The starting design is an 85-residue helical minibinder set against a PAC2 family protein from a Chloroflexota bacterium.

Target sequence: MTESEILRRLEDVGTLHKPLLVASFVRKNGINTTAAAALMHRIRSHDLQPIAQFDPEQFFDFTQSRPQVRNEDGGRVIEFPRNRVHLERATEGGRDALIVSGIEPHLRWRHFSEELTSFARSVDVEAVLILRSFPANVPHTRPVLLRLTTTSEELSGELGLPQLQPSYEGPIDIGEVVASELAASGVAIGGMTVLVPNYLGVVPNPMAVLGVTRTLDRLIGAETPTGQYEEAADNVRAQADEQMQASAEVREAVEAMEEQYESIAGGGGDEDDSGLPSVSDLLEDVERFLSNEGDRPS

Starting binder sequence: PSEEEREEFKRRFLEFTREKAQEFLDSFLEAKKFVDPGDHDEFVGRWKKQLGLKKALLYFRFAAYFPEDASLVDEIMREYRKLLH

Computed backbone of the complex, before any changes:
Amino acid sequence: MTESEILRRLEDVGTLHKPLLVASFVRKNGINTTAAAALMHRIRSHDLQPIAQFDPEQFFDFTQSRPQVRNEDGGRVIEFPRNRVHLERATEGGRDALIVSGIEPHLRWRHFSEELTSFARSVDVEAVLILRSFPANVPHTRPVLLRLTTTSEELSGELGLPQLQPSYEGPIDIGEVVASELAASGVAIGGMTVLVPNYLGVVPNPMAVLGVTRTLDRLIGAETPTGQYEEAADNVRAQADEQMQASAEVREAVEAMEEQYESIAGGGGDEDDSGLPSVSDLLEDVERFLSNEGDRPS
Amino acid sequence: PSEEEREEFKRRFLEFTREKAQEFLDSFLEAKKFVDPGDHDEFVGRWKKQLGLKKALLYFRFAAYFPEDASLVDEIMREYRKLLH
């Protein structure tokens, strides 16, 4: 009963067909925002209603993720950080999907994960896909890359993506905790990361939103309209192309990314291995600098 | 309002760029001490590729703030190059 109070069911979902859980959690500094935007795009495009919602009280430090007040019809509304589950039913024999979206909890990760995995088991989820987005040394001039880490040949085949072996060691996120607990139950596990050009500052990256959307359509068996993202992607590409034309040095850097693109697509690293400071470290410093140049909260 | 603020931002961004370029150069020189002499050319090649990627990152992120100042962006990147040679 304690678990039901933490993850409140809003609707009884009945029997699901080949259920998939697909989850993305936004982290501090906007990490995973592009991945989360792809899930929100599905929710809006298919007019999905939430079927379950976490009570945020135990999981968040509200001084780190402040509730916000909004003026809406009927008065002022306070919006707490929230994590919701939406249901997308397949229309042509694809997978029914439980779409989990929200903000990475600050606290009680084991309890959060147990509530979610208990819910997933209660509806016989067969597979889990943890969706992430990552800035990388990939060019805007090539198709968006999606990297799938899984031991499931079925997930790989359904998504149309090569299997990559898990190799990461180090600090993890809530998605990894959830995946680990479901793996212990025999559920097929995949981590899917959309790589975004680290030199583009646009968030969410509209090309990546569309790439994720099309890939998830293959798994769920739906057809999701592009919405505003097709025009936004065209604009981003045109602006980036213009900047390439303005500087030969930038053109050469993008061409170097193009040369290693096939290696990255096959699972190769996009970071150097020499012990030198990485491009990812520079990206963090640039974002910190740019935040401090405005009226930076925090 | 933005005229003085824009010039101060450009000055500070150039200073930031110089600091990061110097840090990268210092790290390169230190790491090179531990690279076998037969591998030096390959190591330098990897460093140059990384330098190009870092320049592109800085260029695009500055240009997002000042898209109308493309020639100034090139000037800033030229100063960055001078510090690294």

The binder's first helix lays F9, F13 and F16 along a target helix near the C-terminus, around F289. Its second helix reaches from the target's L276 loop, past L282, to a surface formed by Y199, Q243 and V250. Salt bridges join binder R12, K20, R61 and R81 to target E293, D285, E287 and E249, respectively. Residues numbered above 85 always belong to the target.

All structures and binding effects described here come from computation, not experiment. Each candidate is made from, and compared with, the best design so far, called the parent.

## Candidate 1: position 31

Changing A to K at position 31 is predicted to impair binding. In the parent, this first-helix alanine only grazes target S274 and L276. The lysine variant cannot be placed reliably on the target, so its contacts are unknown. A long, charged side chain may be hard to accommodate beside this loop. The alanine stays.

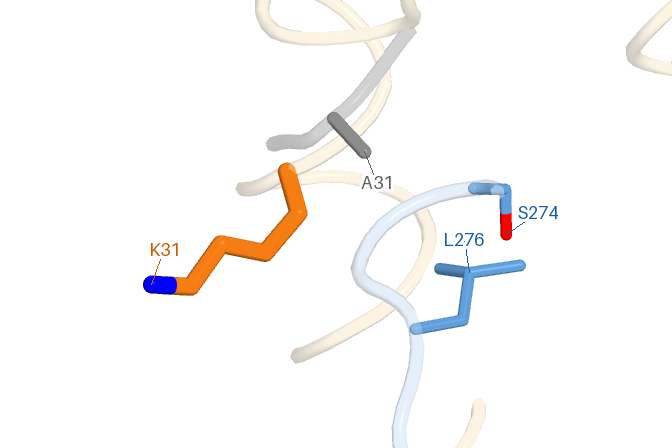
A to K at position 31, overlaid on the parent's pose near target S274 and L276, with the old side chain gray, the new one orange and target residues blue. Each close-up shows one of several predicted models, with close polar atoms joined by dashes; the text goes by what most predictions agree on, which may be fewer bonds.

## Candidate 2: positions 53 and 56

With L to F at position 53 and A to V at position 56, predicted affinity rises sharply. Both lie in the second helix. L53 touched target M257 and V279; the phenylalanine keeps these and also reaches N137, A256 and Q260. A56 made only glancing contact, whereas valine settles against Y199, V250 and V254. Elsewhere, binder Y65 gains R296 and P297, and L57 loses Y199.

The larger nonpolar side chains probably fill spare room on a mostly hydrophobic surface, though their contributions cannot be separated. Both changes pass into the new parent.

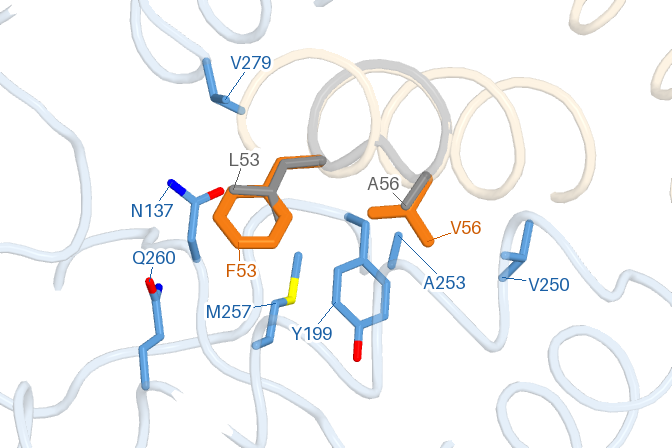
L to F at position 53 and A to V at position 56, with target N137, Y199, V250, A253, M257, Q260 and V279.

## Candidate 3: position 53

F to D at position 53 makes the design far less likely to bind, by the model. No dependable pose remains. Aspartate is too short to replace the ring's contacts, and burying its charge beside target M257 and V279 would mean shedding water with little compensation. The phenylalanine is retained.

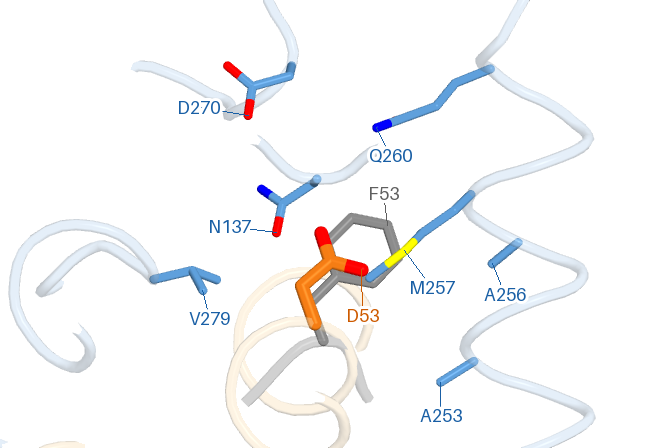
F to D at position 53, overlaid on the parent's pose among target residues including N137, A256, M257, Q260 and V279.

## Candidate 4: positions 16 and 52

When F to E at position 16 is combined with G to R at position 52, the modelled interaction gets weaker. F16 rested against target D285, V286 and F289, but glutamate finds no lasting partner. Arginine, replacing a glycine that skimmed A253, merely brushes E249, E252 and A253. Binder Q50 gains L276, while F43, R46 and Y65 lose contacts.

Trading a hydrophobic ring for an acid near D285 is a plausible cause, but the arginine may share responsibility. Neither change is kept.

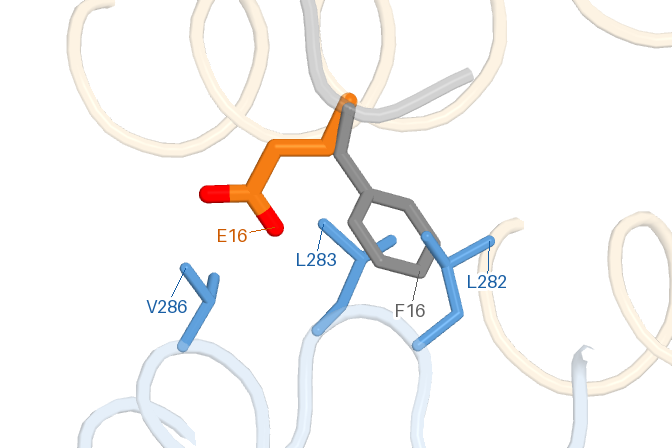
F to E at position 16, with the parent overlaid on the new pose, near target L282, L283 and V286.

## Candidate 5: position 66

F to I at position 66 leaves predicted affinity about the same. The phenylalanine, in the loop after the second helix, touched target P297; isoleucine has no consistent contact. Binder Y65 also lets go of R296 and P297, while F60 picks up M244. Contacts with the target's extreme tail therefore seem to count for little. The parent is unchanged.

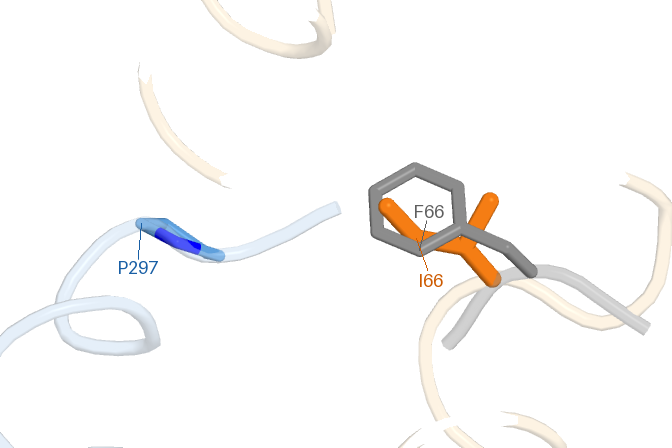
F to I at position 66, beside target P297.

## Candidate 6: position 43

Changing F to R at position 43 is predicted to impair binding severely. This second-helix phenylalanine lay against target L276, and with arginine the complex has no trustworthy arrangement. A charged group is a poor partner for leucine, and the ring may also help hold the binder's helices together. F43 remains.

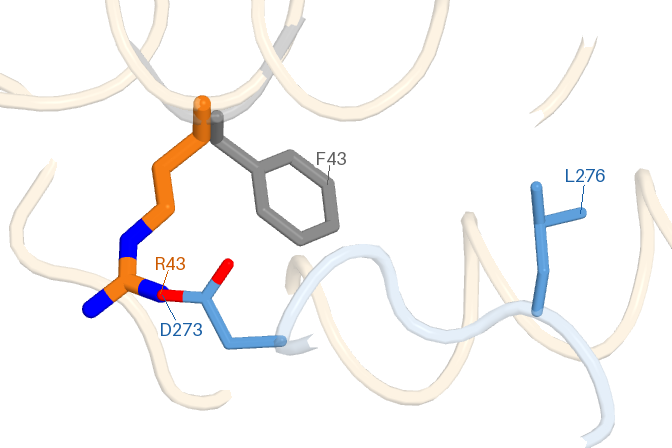
F to R at position 43, near target D273 and L276.

## Candidate 7: position 16

The change from F to M at position 16 makes the modelled interaction much stronger. Methionine keeps the ring's contacts with target V286 and F289 but leaves D285. Farther away, binder W47 gains P277, and Q50 meets L276 and hydrogen-bonds to the P277 backbone. Binder F24 and F43 lose L276, and S27 loses P277.

Unlike the glutamate tried earlier, methionine preserves a nonpolar surface, and its flexibility may let the helices seat better. The local contacts alone do not explain so large a gain. This candidate becomes the parent.

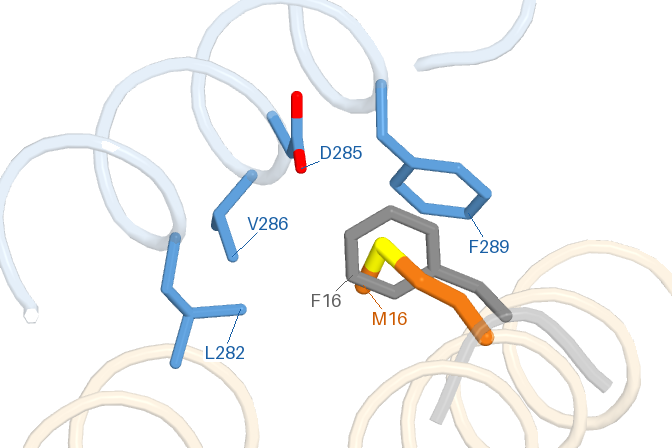
F to M at position 16, with target L282, D285, V286 and F289.

## Candidate 8: positions 52 and 74

Predicted affinity falls steeply with G to V at position 52 and D to R at position 74. G52 lay just within reach of target A253, and D74, in the third helix, hydrogen-bonded to S247 while sitting near E249. Arginine would remove the repulsion between the two acids, yet the variant yields no reliable pose. Valine may crowd A253, or the lost hydrogen bond may matter; the pairing leaves this open. Both changes are dropped.

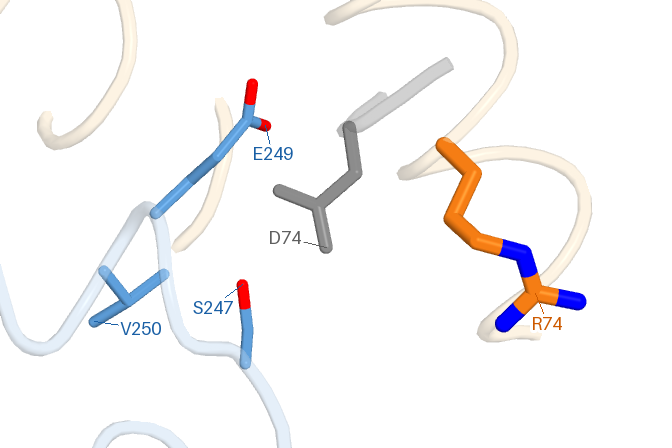
D to R at position 74, near target S247, E249 and V250.

## Candidate 9: position 60

With F to I at position 60, the design is much less likely to bind, by the model. The parent's ring nestles among target Y199, A240, Q243, M244 and V250, whereas the variant's placement is uncertain. Isoleucine is also hydrophobic, but it is shorter and branches near the backbone, so it probably cannot fill this pocket. F60 stays.

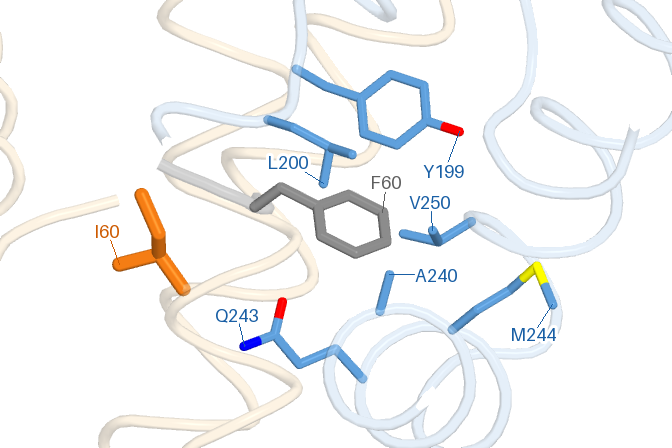
F to I at position 60, overlaid on the parent's pose amid target Y199, L200, A240, Q243, M244 and V250.

## Candidate 10: position 59

Y to F at position 59 is predicted to impair binding greatly. The tyrosine lies against target Q243, S247 and V250 and hydrogen-bonds to the Q243 backbone. Phenylalanine removes only the hydroxyl, yet the model no longer settles on a pose. This suggests that the hydrogen bond anchors the ring in a way that nonpolar contact cannot. The tyrosine is kept.

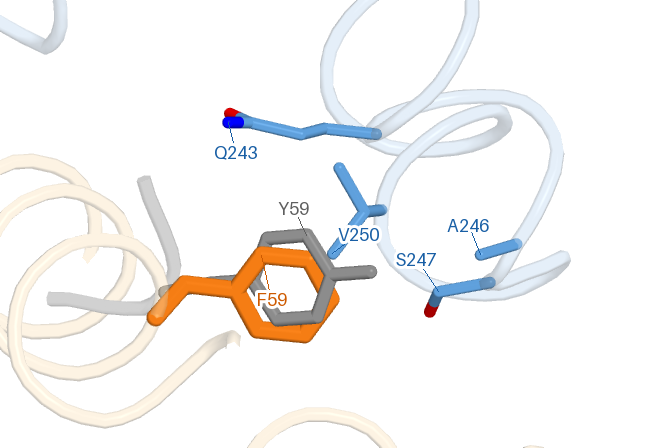
Y to F at position 59, overlaid on the parent's pose beside target Q243, A246, S247 and V250.

## Candidate 11: position 12

After R to D at position 12, the modelled interaction is far weaker. In the parent, this first-helix arginine leans on target F289 and forms a salt bridge with D295. The variant has no convincing bound position. Aspartate probably both loses the reach to F289 and turns attraction to this acidic stretch into repulsion. R12 is retained.

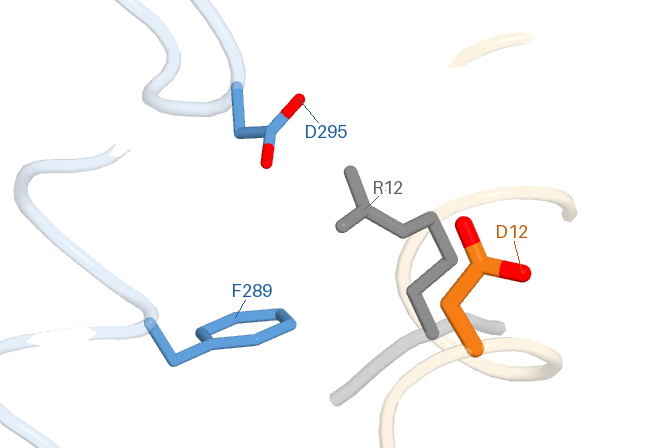
R to D at position 12, overlaid on the parent's pose near target F289 and D295.

## Candidate 12: positions 59 and 63

Y to D at position 59, together with A to F at position 63, brings a large fall in predicted affinity. Both original residues touched target Q243, and the new contacts cannot be established. Aspartate lacks the tyrosine's ring and the reach of its hydroxyl, while phenylalanine may be too bulky where alanine fitted. The outcome agrees with a need for tyrosine at 59 but does not isolate it. Neither change carries forward.

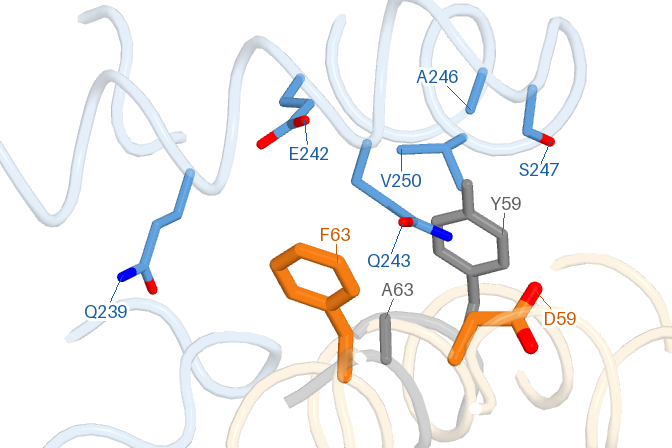
Y to D at position 59 and A to F at position 63, with target residues including Q243, A246, S247 and V250.

## Candidate 13: positions 57 and 58

Changing L to I at position 57 and L to Y at position 58 makes binding far less likely, by the model. L57 touched target Y199, L282 and L283; isoleucine keeps Y199 but exchanges the leucines for N198 and V279. Tyrosine at 58 touches L282, as leucine did. Binder R12 loses its salt bridge with D295, and Q50 its hydrogen bond to P277.

Altered shapes in the middle of the interface may unsettle the fit against the target's helix, though either change could be responsible. Both leucines stay.

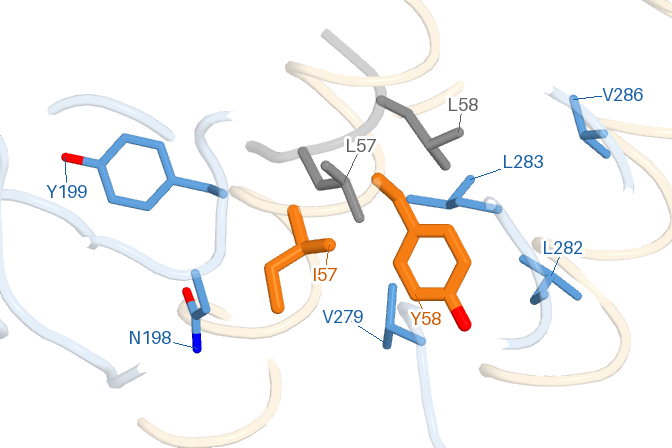
L to I at position 57 and L to Y at position 58, with target N198, Y199, V279, L282, L283 and V286.

## Candidate 14: positions 20 and 78

The pair K to R at position 20 and R to L at position 78 weakens the modelled interaction greatly. K20 touched target L282 and formed a salt bridge with D285, while third-helix R78 paired with E249. No reliable pose emerges for the variant. Leucine cannot form a salt bridge, and arginine keeps lysine's charge but alters its geometry, so either or both may contribute. The parent stands.

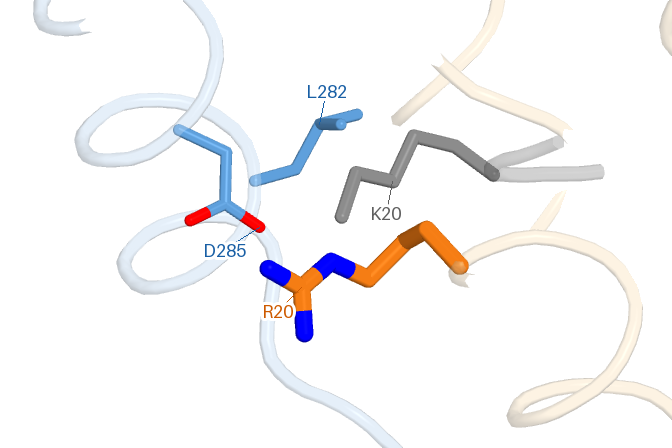
K to R at position 20, overlaid on the parent's pose beside target L282 and D285.

## Candidate 15: position 54

K to W at position 54 is predicted to improve binding. The lysine touched target P277 and L282 and hydrogen-bonded to the S278 backbone. Tryptophan spreads across P277, S278, V279 and L282, and bonds to the P277 backbone instead. Binder F9 gains E293 and F13 gains L290, while R12 releases D295.

The indole seems well suited to this junction of loop and helix, since it offers a broad nonpolar face while still supplying a hydrogen-bond donor. The change enters the parent.

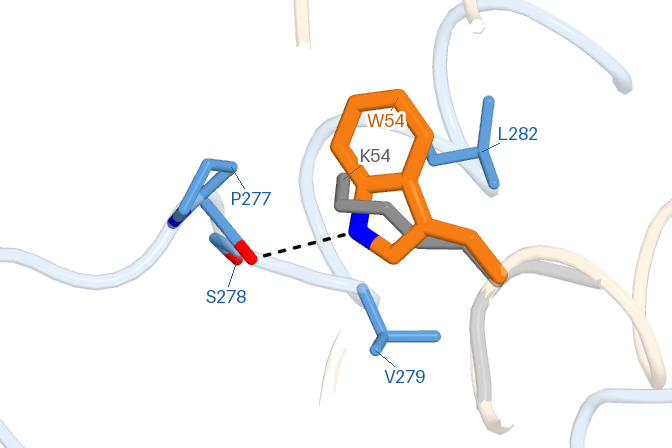
K to W at position 54, with target P277, S278, V279 and L282.

## Candidate 16: position 50

With Q to L at position 50, predicted affinity falls. The glutamine lay against target L276 and hydrogen-bonded to the P277 backbone. Leucine touches both residues but cannot make that bond. Nearby, binder W54 loses its own bond to P277 and its contact with S278, although L57 gains V286. Added nonpolar contact apparently does not repay the lost backbone bonds, and Q50 is kept.

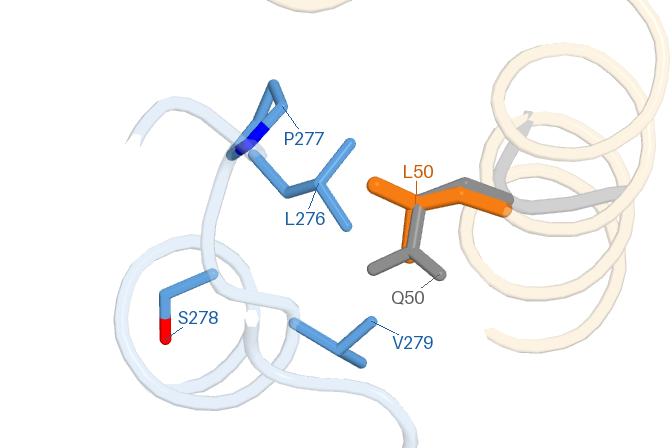
Q to L at position 50, with target L276, P277, S278 and V279.

## The final design

The best design is candidate 15, which carries F to M at position 16, L to F at position 53, K to W at position 54 and A to V at position 56. Its interface is modelled with confidence, and its predicted binding is far stronger than that of the starting design.

Final binder sequence: PSEEEREEFKRRFLEMTREKAQEFLDSFLEAKKFVDPGDHDEFVGRWKKQLGFWKVLLYFRFAAYFPEDASLVDEIMREYRKLLH

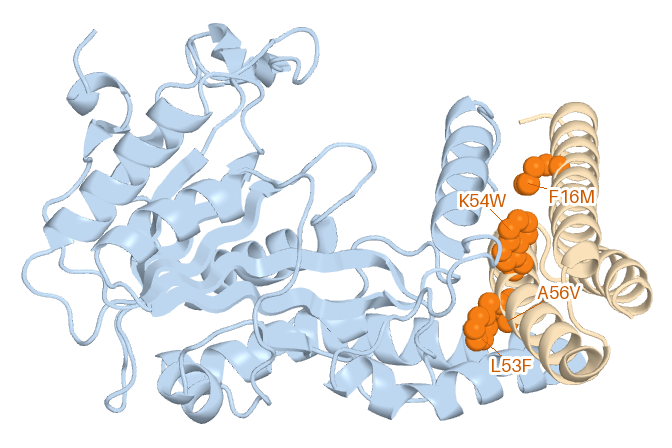
The final complex, with the target pale blue, the binder pale orange and the side chains that differ from the start as orange spheres.

## What the target wants

The predictions favor a closely fitted hydrophobic center on the binder's second helix. This means phenylalanine at 60 in the pocket by target Y199 and M244, and phenylalanine at 53 with valine at 56 around M257. The leucines at 57 and 58, tested only together, are best left against L282. On the first helix, flexible methionine at 16 is preferred to phenylalanine beside V286 and F289.

They also favor hydrogen bonds to the target's backbone: Y59 to Q243, and Q50 and W54 to P277. Around this center, positive side chains suit the acidic target, most clearly at 12 and less certainly at 20 and 78. Contact with the tail at P297 appears dispensable.

The changes to avoid, by the model, are charges at the nonpolar positions 31, 43 and 53, an acid at 12 and probably at 16, and loss of the hydrogen-bonding groups at 50 and 59. Even a swap between hydrophobic residues can be costly where shape matters, as at 60.